A binder to this site on trans-2,3-dihydro-3-hydroxyanthranilate isomerase from Actinomycetota faces mixed chemistry. Arginines lie among acidic side chains, while prolines, glycines and alanines offer small nonpolar surfaces and exposed backbone, much of it in loops. The binder here is an antibody Fv. However plausible they look, all the structures and binding effects described are computed, not measured.

Target sequence: MRVDIAWWDLDGTSATIDALRTHLRDGAAGPWAEVPGLRLKFWMADRDRNRWGAVMLWENDRPAELPPNLAAGLIGHPPNHRMSFEIEATVEGRYSHPGLDGLGPALET

Starting design: VH: QITLKESGPTLVKPTQTLTLTCTVSGFSLTKYYVNWIRQPPGKALEWLGVIWLLGLTDYNAAFMSRLTITKDNSKNQVVLTMNNMDPVDTATYYCARTSNWSISLDFDYWGQGTLVTVSS VL: DIQMTQSPSSLSASVGDRVTITCKASQDISNYFAWYQQKPGKAPKLLIYDARARYTGVPDRFSGSGYGTDFTFTISSLQPEDIATYFCQQTGGTTKTFGQGTKLEIK

Co-folded model of the target and the binder:
């Protein structure tokens, strides 16, 4: 299993965290559910540092083709910061249940 | 079918400006980044720069004073302009797309390349 | 800029041999790393992305490994059509850089 972590520094761009949230609400997350080998993707933001990003958990290597990254389209370039790791171990927490899908300010109404 | 094709002059005199056009087909310039890379005869590849989706660019610092990349999404064209050409700039020039537009910046499709010779 | 040091610069091997090429980055680039094949007079073809993942349509005999600074490319059983120059590339820095290449010949 692999984890990919990527984020943008939004300073100097026309993109905002609020606009990026709206795009998630409007369905940008949906195509990621169909990606082969993707076990989990979550989006993350840091308002204090004006950052937007995501974490992707892969069963294997990521596929060569991925869905359009609408955030990259709005920001106009790929993430400034990228990290990738092999996963050495996992543990499931006590709150492992279906309630984790669709959480967060971008997807909550 | 995904294709990229470089076109422009094959012979340029020293001090002249080179203009090359990359014409793409089978993908949208609104979704993929296009890069310019060159290869001097018998030498390693040199990345020149990229044009991002909204028209911003990043250039190799060694060339950035002489280099401009522009695009026209509706014409499927990316244009390289390189000022003040010198004989050391003799190389095969390629355009290439990034393999995906989110996290990987490797080049999955390349043009056939065009040899540009700079000589008096 | 991140320098890529590739070795060997040339290699001669027989059909069926296992071939290994290495590339070293001047700083940690995680797995943001690719291998290309370039035949004479042709553009490079992407073989391996993210250090170890085979690009679509690439035969199983081609493999990659590594993380951080040290990367390895292997052809498990050399075929006649594998005569080419092989290049590594880092994709971690703003300026993309390539190794100088390894010319592979059949002896």
């Amino acid at each position: 299993m692999r984890v990919d972590i990527a984020w943008w520094d939004l300073d100097g761009t026309s993109a905002t965290i609020d606009a990026l949230r709206t795009h998630l609400r409007d369905g940008a997350a949906g195509p990621w559910a169909e990606v082969p080998g993707l076990r989990l993707k979550f989006w993350m933001a840091d308002r204090d540092r004006n950052r937007w990003g995501a974490v992707m958990l892969w069963e294997n290597d990521r596929p060569a083709e991925l869905p359009p990254n609408l955030a990259a389209g709005l920001i106009g370039h790929p993430p400034n910061h990228r990290m990738s790791f092999e996963i050495e171990a996992t543990v499931e927490g006590r709150y492992s249940h279906p309630g984790l899908d669709g959480l967060g300010p971008a997807l909550e109404t | 079918q995904i294709t990229l094709k470089e076109s422009g002059p094959t012979l340029v005199k020293p001090t002249q400006t080179l203009t090359l056009t990359c014409t793409v087909s089978g993908f949208s310039l609104t979704k993929y980044y296009v890069n310019w890379i060159r290869q001097p005869p018998g030498k390693a590849l040199e990345w020149l720069g990229v044009i991002w989706l909204l028209g911003l660019t990043d250039y190799n610092a060694a060339f950035m004073s002489r280099l401009t990349i522009t695009k026209d999404n509706s014409k499927n064209q990316v244009v390289l302009t390189m000022n003040n050409m010198d004989p050391v700039d003799t190389a095969t020039y390629y355009c290439a797309r990034t393999s995906n537009w989110s996290i990987s910046l490797d080049f999955d499709y390349w043009g056939q390349g065009t040899l540009v010779t700079v000589s008096s | 800029d991140i320098q890529m040091t590739q070795s060997p610069s040339s290699l001669s091997a027989s059909v069926g041999d296992r071939v290994t090429i290495t590339c070293k980055a001047s700083q940690d680039i995680s797995n943001y790393f690719a291998w290309y094949q370039q035949k004479p007079g042709k553009a490079p073809k992407l073989l391996i992305y993210d250090a170890r993942a085979r690009y679509t349509g690439v035969p199983d005999r081609f493999s990659g490994s590594g993380y951080g600074t040290d990367f390895t490319f292997t052809i498990s059983s050399l075929q006649p059509e594998d005569i080419a120059t092989y290049f590594c590339q880092q994709t971690g820095g703003t300026t993309k850089t390539f190794g100088q290449g390894t010319k592979l010949e059949i002896k």

Antibody residues are marked HC or LC for the heavy or light chain and numbered sequentially along each. Unmarked residues belong to the target. Each candidate is compared with the working design, the best so far.

The first candidate has arginine in place of both LC Ser30 and LC Tyr32, and the modelled interaction gets far weaker. The serine hydrogen-bonds to the backbone of the target's Ser84, while the tyrosine lies against Arg82 and Met83 and bonds to their backbone. No reliable pose emerges for the candidate, so repulsion from Arg82 and the loss of these contacts are only possible explanations.

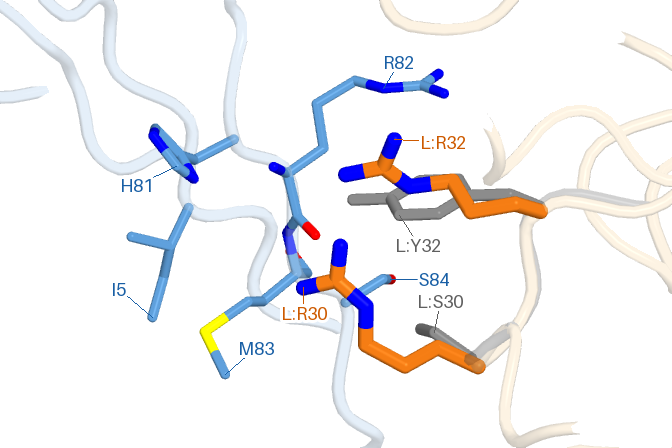
Arginine in place of LC Ser30 and LC Tyr32, laid onto the earlier pose, with old side chains gray, new ones orange and target residues, including Arg82, Met83 and Ser84, blue. Here and below, any dashes link polar atoms that lie close in one sampled model; the text follows the consensus of the predictions, so the two can differ.

With tyrosine in place of HC Trp52 and aspartate in place of HC Trp101, the modelled interaction gets stronger. Tyrosine covers His77 and Pro78 as the larger ring does. HC Trp101 only grazes Asn69 and Pro78, and the aspartate only Asn69, so shedding a poorly buried hydrophobic ring may help. Neither swap is isolated, and both enter the working design.

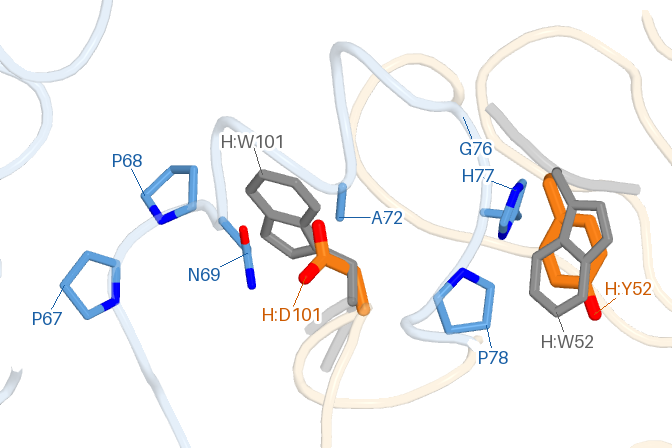
Tyrosine in place of HC Trp52 and aspartate in place of HC Trp101, with Asn69, His77 and Pro78.

Valine in place of HC Tyr52, together with aspartate in place of LC Tyr49, makes the modelled interaction much weaker. One lost ring rests on His77 and Pro78. The other sits against Pro63 and Ala64 and hydrogen-bonds to the backbone of Arg62 and Ala64. The shorter replacements presumably cannot fill these spaces, but the candidate cannot be placed with confidence.

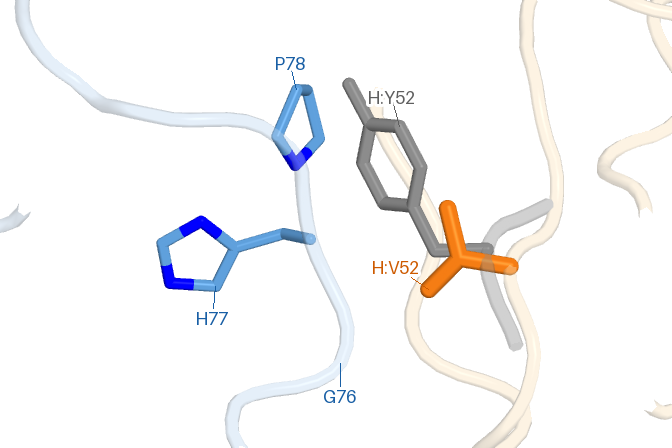
Valine in place of HC Tyr52, laid onto the earlier pose beside Gly76, His77 and Pro78.

Tryptophan in place of LC Tyr49 leaves the modelled interaction about the same. The indole keeps the contact with Pro63 and Ala64 but gives up the backbone hydrogen bonds, which suggests that an aromatic face can suffice here. The working design retains tyrosine.

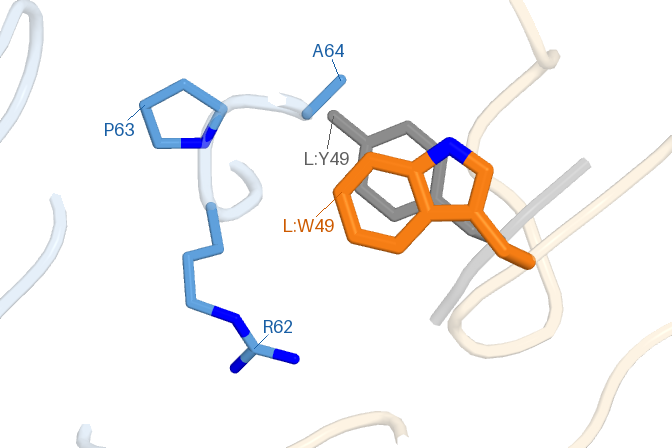
Tryptophan in place of LC Tyr49, with Arg62, Pro63 and Ala64.

Next come tryptophan in place of HC Tyr52 and serine in place of HC Asn100, and the modelled interaction weakens. Either ring covers His77 and Pro78. The asparagine brushes Ala64 and Leu66, the serine brushes Asn69, and HC Ile103 loses touch with Arg62. The result fits a preference for tyrosine over tryptophan, though a second swap again clouds the comparison.

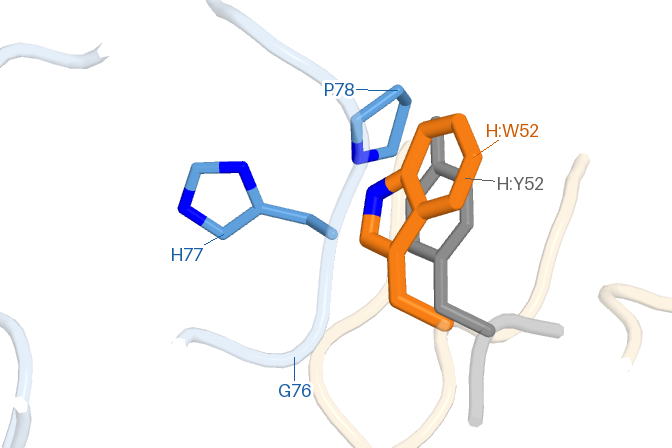
Tryptophan in place of HC Tyr52, with Gly76, His77 and Pro78.

Histidine in place of HC Tyr33 and valine in place of HC Asn100 give a far weaker modelled interaction. Tyrosine rests against Pro78, which the smaller, more polar histidine hardly reaches. Valine stays peripheral, like the asparagine. Aromatic rings pair well with proline, so that loss is a likely cause, although LC Gly92 also loses a backbone hydrogen bond to Arg82.

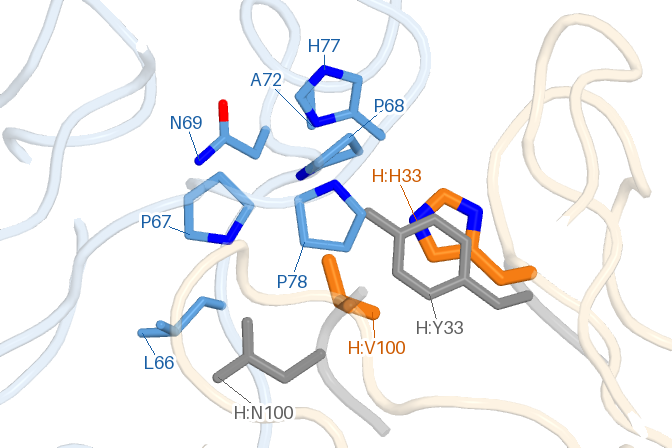
Histidine in place of HC Tyr33 and valine in place of HC Asn100, with Leu66, Asn69, His77 and Pro78.

Phenylalanine in place of LC Tyr32 strengthens the modelled interaction. Removing the hydroxyl costs a hydrogen bond to the backbone of Met83, but the ring now lies along Ser84 as well as Arg82 and Met83. A closer fit to this stretch apparently outweighs the bond. The swap is carried forward.

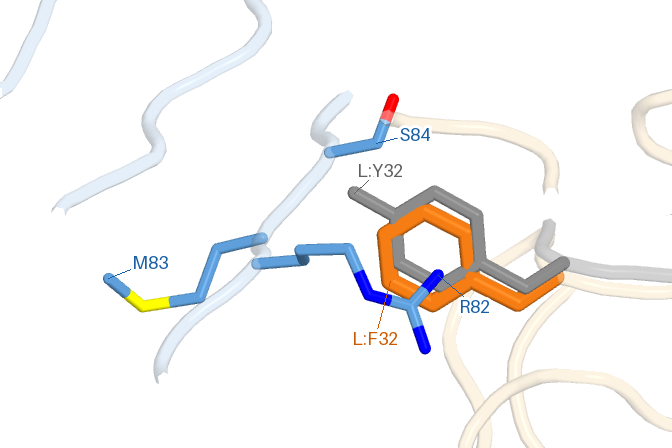
Phenylalanine in place of LC Tyr32, with Arg82, Met83 and Ser84.

With glutamate in place of HC Ile103, the modelled interaction is essentially unchanged. Isoleucine touches Met56 and Arg62, glutamate touches Arg62 and Leu66, and both bond to Arg82 through their backbone. Any benefit of an acid near Arg62 may be offset by the like charge of nearby Asp4. Isoleucine stays.

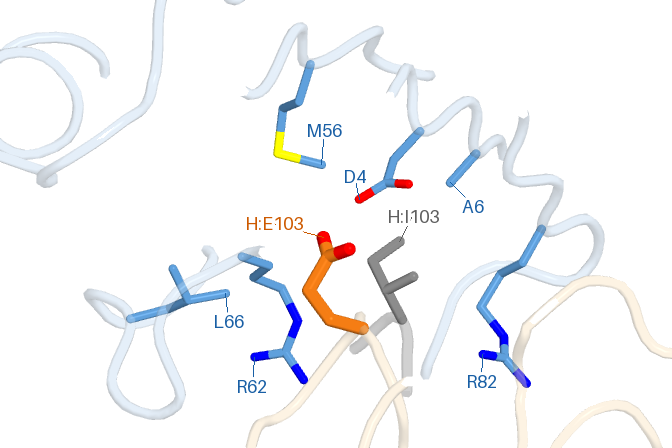
Glutamate in place of HC Ile103, with Asp4, Met56, Arg62, Leu66 and Arg82.

Asparagine in place of HC Leu53 is paired with alanine in place of LC Asp50, and the modelled interaction gets stronger. Leucine's packing and backbone hydrogen bond with Gly76 give way to a bond from asparagine to the backbone of Gly73. Alanine trades a salt bridge with Arg62 for nonpolar contact with Ala64. An amide plausibly suits the exposed backbone, but the credit cannot be divided. Both swaps join the working design.

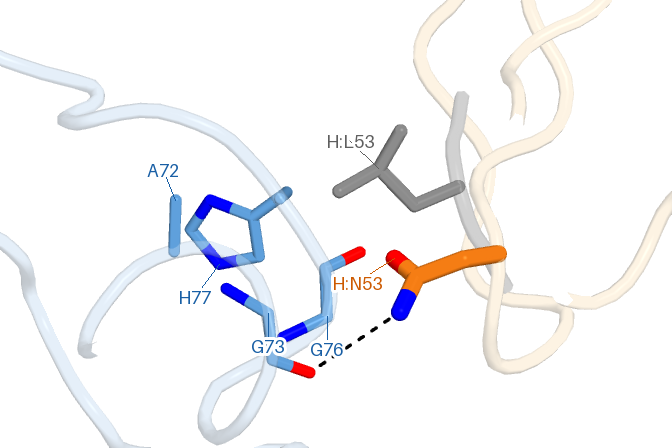
Asparagine in place of HC Leu53, with Ala72, Gly73, Gly76 and His77.

Histidine in place of HC Tyr52 and proline in place of LC Asp28 weaken the modelled interaction sharply. In the working design, the tyrosine spans Gly76, His77 and Pro78, and the aspartate forms a salt bridge with Arg2. Histidine offers less surface, and proline removes the charge and constrains the loop. Either could matter, and the candidate has no dependable pose to settle it.

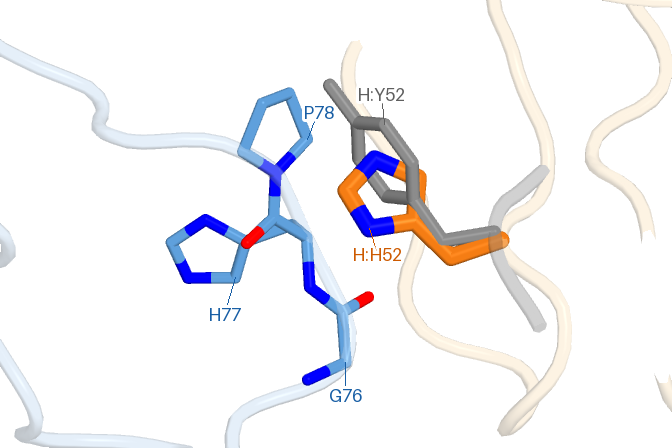
Histidine in place of HC Tyr52, laid onto the earlier pose beside Gly76, His77 and Pro78.

A candidate with leucine in place of HC Asn53 and valine in place of HC Ile103 shows a weaker modelled interaction. Leucine regains its contacts with Gly76 at the expense of the bond to Gly73. Valine keeps Arg62, exchanges Leu66 for Asp4 and makes a backbone hydrogen bond to Arg82. This is consistent with asparagine being useful, though the shorter valine may share the blame.

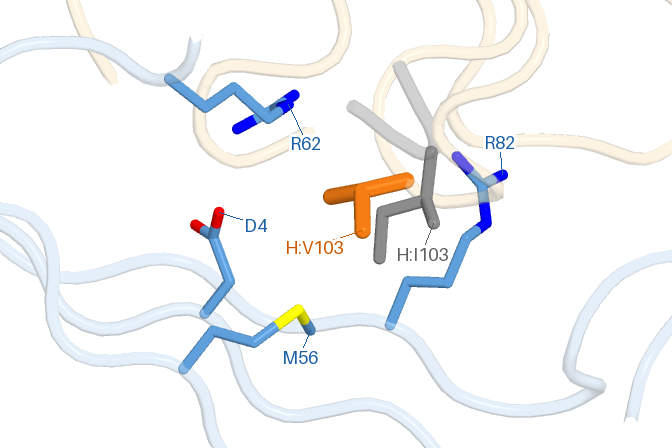
Valine in place of HC Ile103, with the old binder laid onto the new pose near Asp4, Arg62 and Arg82.

With tryptophan in place of LC Phe32 and methionine in place of LC Ala53, the modelled interaction gets weaker. Phenylalanine here lies against Arg62 and Arg82, whereas tryptophan runs along Arg82, Met83 and Ser84 and bonds to the backbone of Arg82. Methionine reaches Asp61, where alanine only skims Ala64. These added contacts do not explain the decline.

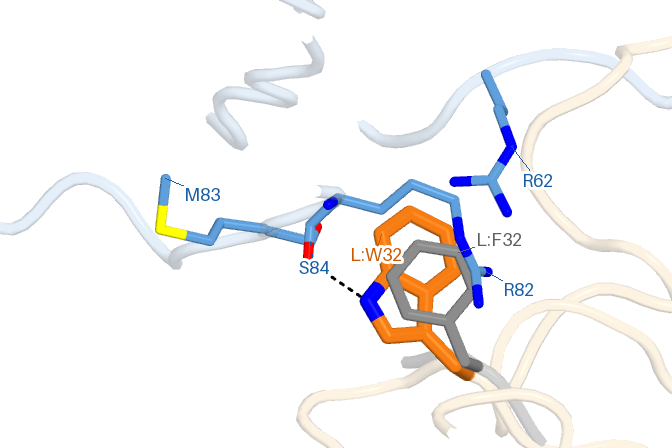
Tryptophan in place of LC Phe32, with the old binder laid onto the new pose near Arg62, Arg82, Met83 and Ser84.

Glutamate in place of HC Ile103, now with tryptophan in place of LC Asn31, leaves the modelled interaction far weaker. Glutamate again sits close to Asp4. The asparagine hydrogen-bonds to Arg62 and to the backbone of Arg62 and Pro63, while tryptophan abandons these bonds to lie against Arg2 and Ser84. Since glutamate alone makes little difference in an earlier working design, losing the asparagine is the likelier cause.

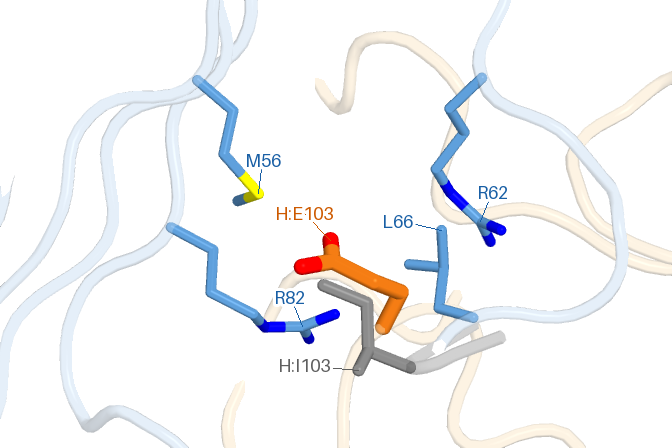
Glutamate in place of HC Ile103, with the old binder laid onto the new pose near Arg62, Leu66 and Arg82.

Serine in place of HC Tyr52 and phenylalanine in place of HC Leu105 greatly weaken the modelled interaction. Serine bonds to the backbone of Gly73 but loses tyrosine's hold on Gly76, His77 and Pro78. Phenylalanine adds Ala72 and His77 to leucine's contact with Pro78, and the pose shifts. A ring supplied from another loop does not seem to make up for the tyrosine.

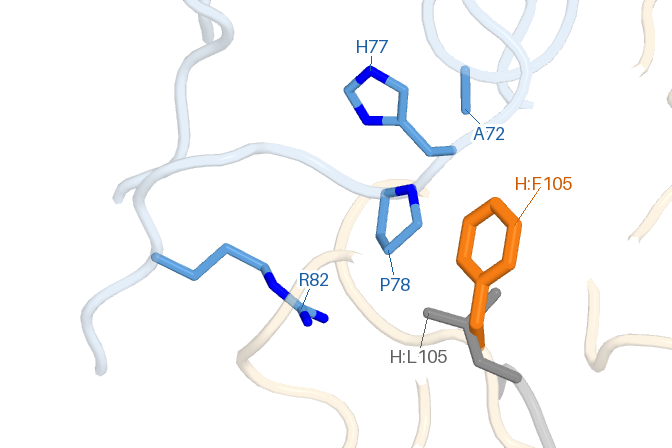
Phenylalanine in place of HC Leu105, with Ala72, His77, Pro78 and Arg82.

For isoleucine in place of HC Tyr52 with serine in place of LC Gly92, the modelled interaction is much weaker. Isoleucine retains His77 but misses Gly76 and Pro78, while serine, like glycine, scarcely meets Arg82. The missing ring is the more evident explanation, though replacing glycine could also strain its loop.

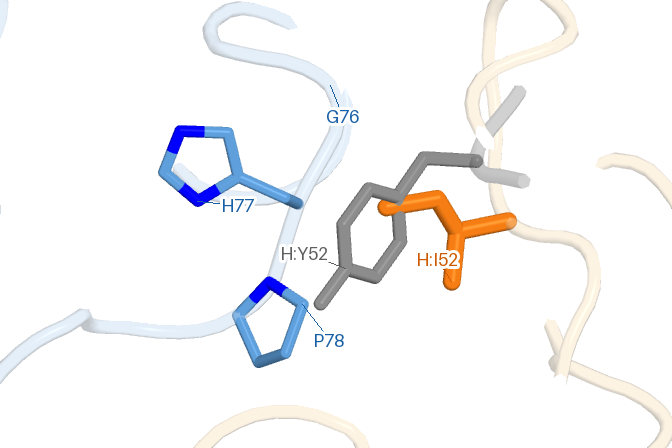
Isoleucine in place of HC Tyr52, with Gly76, His77 and Pro78.

The best design of the series carries HC Tyr52, HC Asn53, HC Asp101, LC Phe32 and LC Ala50. Its modelled interaction is far stronger than the starting design's, and its interface is predicted with confidence.

Final design: VH: QITLKESGPTLVKPTQTLTLTCTVSGFSLTKYYVNWIRQPPGKALEWLGVIYNLGLTDYNAAFMSRLTITKDNSKNQVVLTMNNMDPVDTATYYCARTSNDSISLDFDYWGQGTLVTVSS VL: DIQMTQSPSSLSASVGDRVTITCKASQDISNFFAWYQQKPGKAPKLLIYAARARYTGVPDRFSGSGYGTDFTFTISSLQPEDIATYFCQQTGGTTKTFGQGTKLEIK

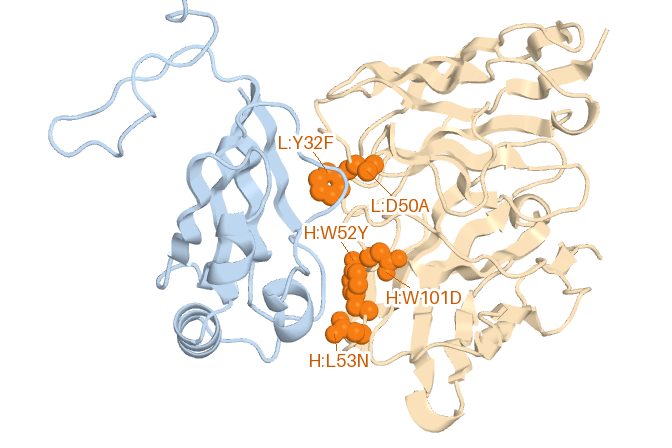
The final complex, with the target pale blue, the binder pale orange and side chains that differ from the start as orange spheres.

The predictions favor aromatic cover for the target loop from Gly76 to Pro78, supplied by HC Tyr52 and HC Tyr33 with nonpolar support from HC Leu105. They favor phenylalanine at LC position 32 against Arg82, the only gain traced to a single swap. Paired swaps point to amides that bond to target backbone: LC Asn31 at Arg62 and Pro63, and HC Asn53 at Gly73. LC position 49 accepts tyrosine or tryptophan, HC position 103 can tolerate glutamate, and LC position 50 needs no salt bridge to Arg62. With the caution that each comes from paired swaps, the predicted liabilities are smaller side chains at HC positions 33 and 52, tryptophan at LC positions 31 or 32, and arginines at LC positions 30 and 32, near the target's own Arg82.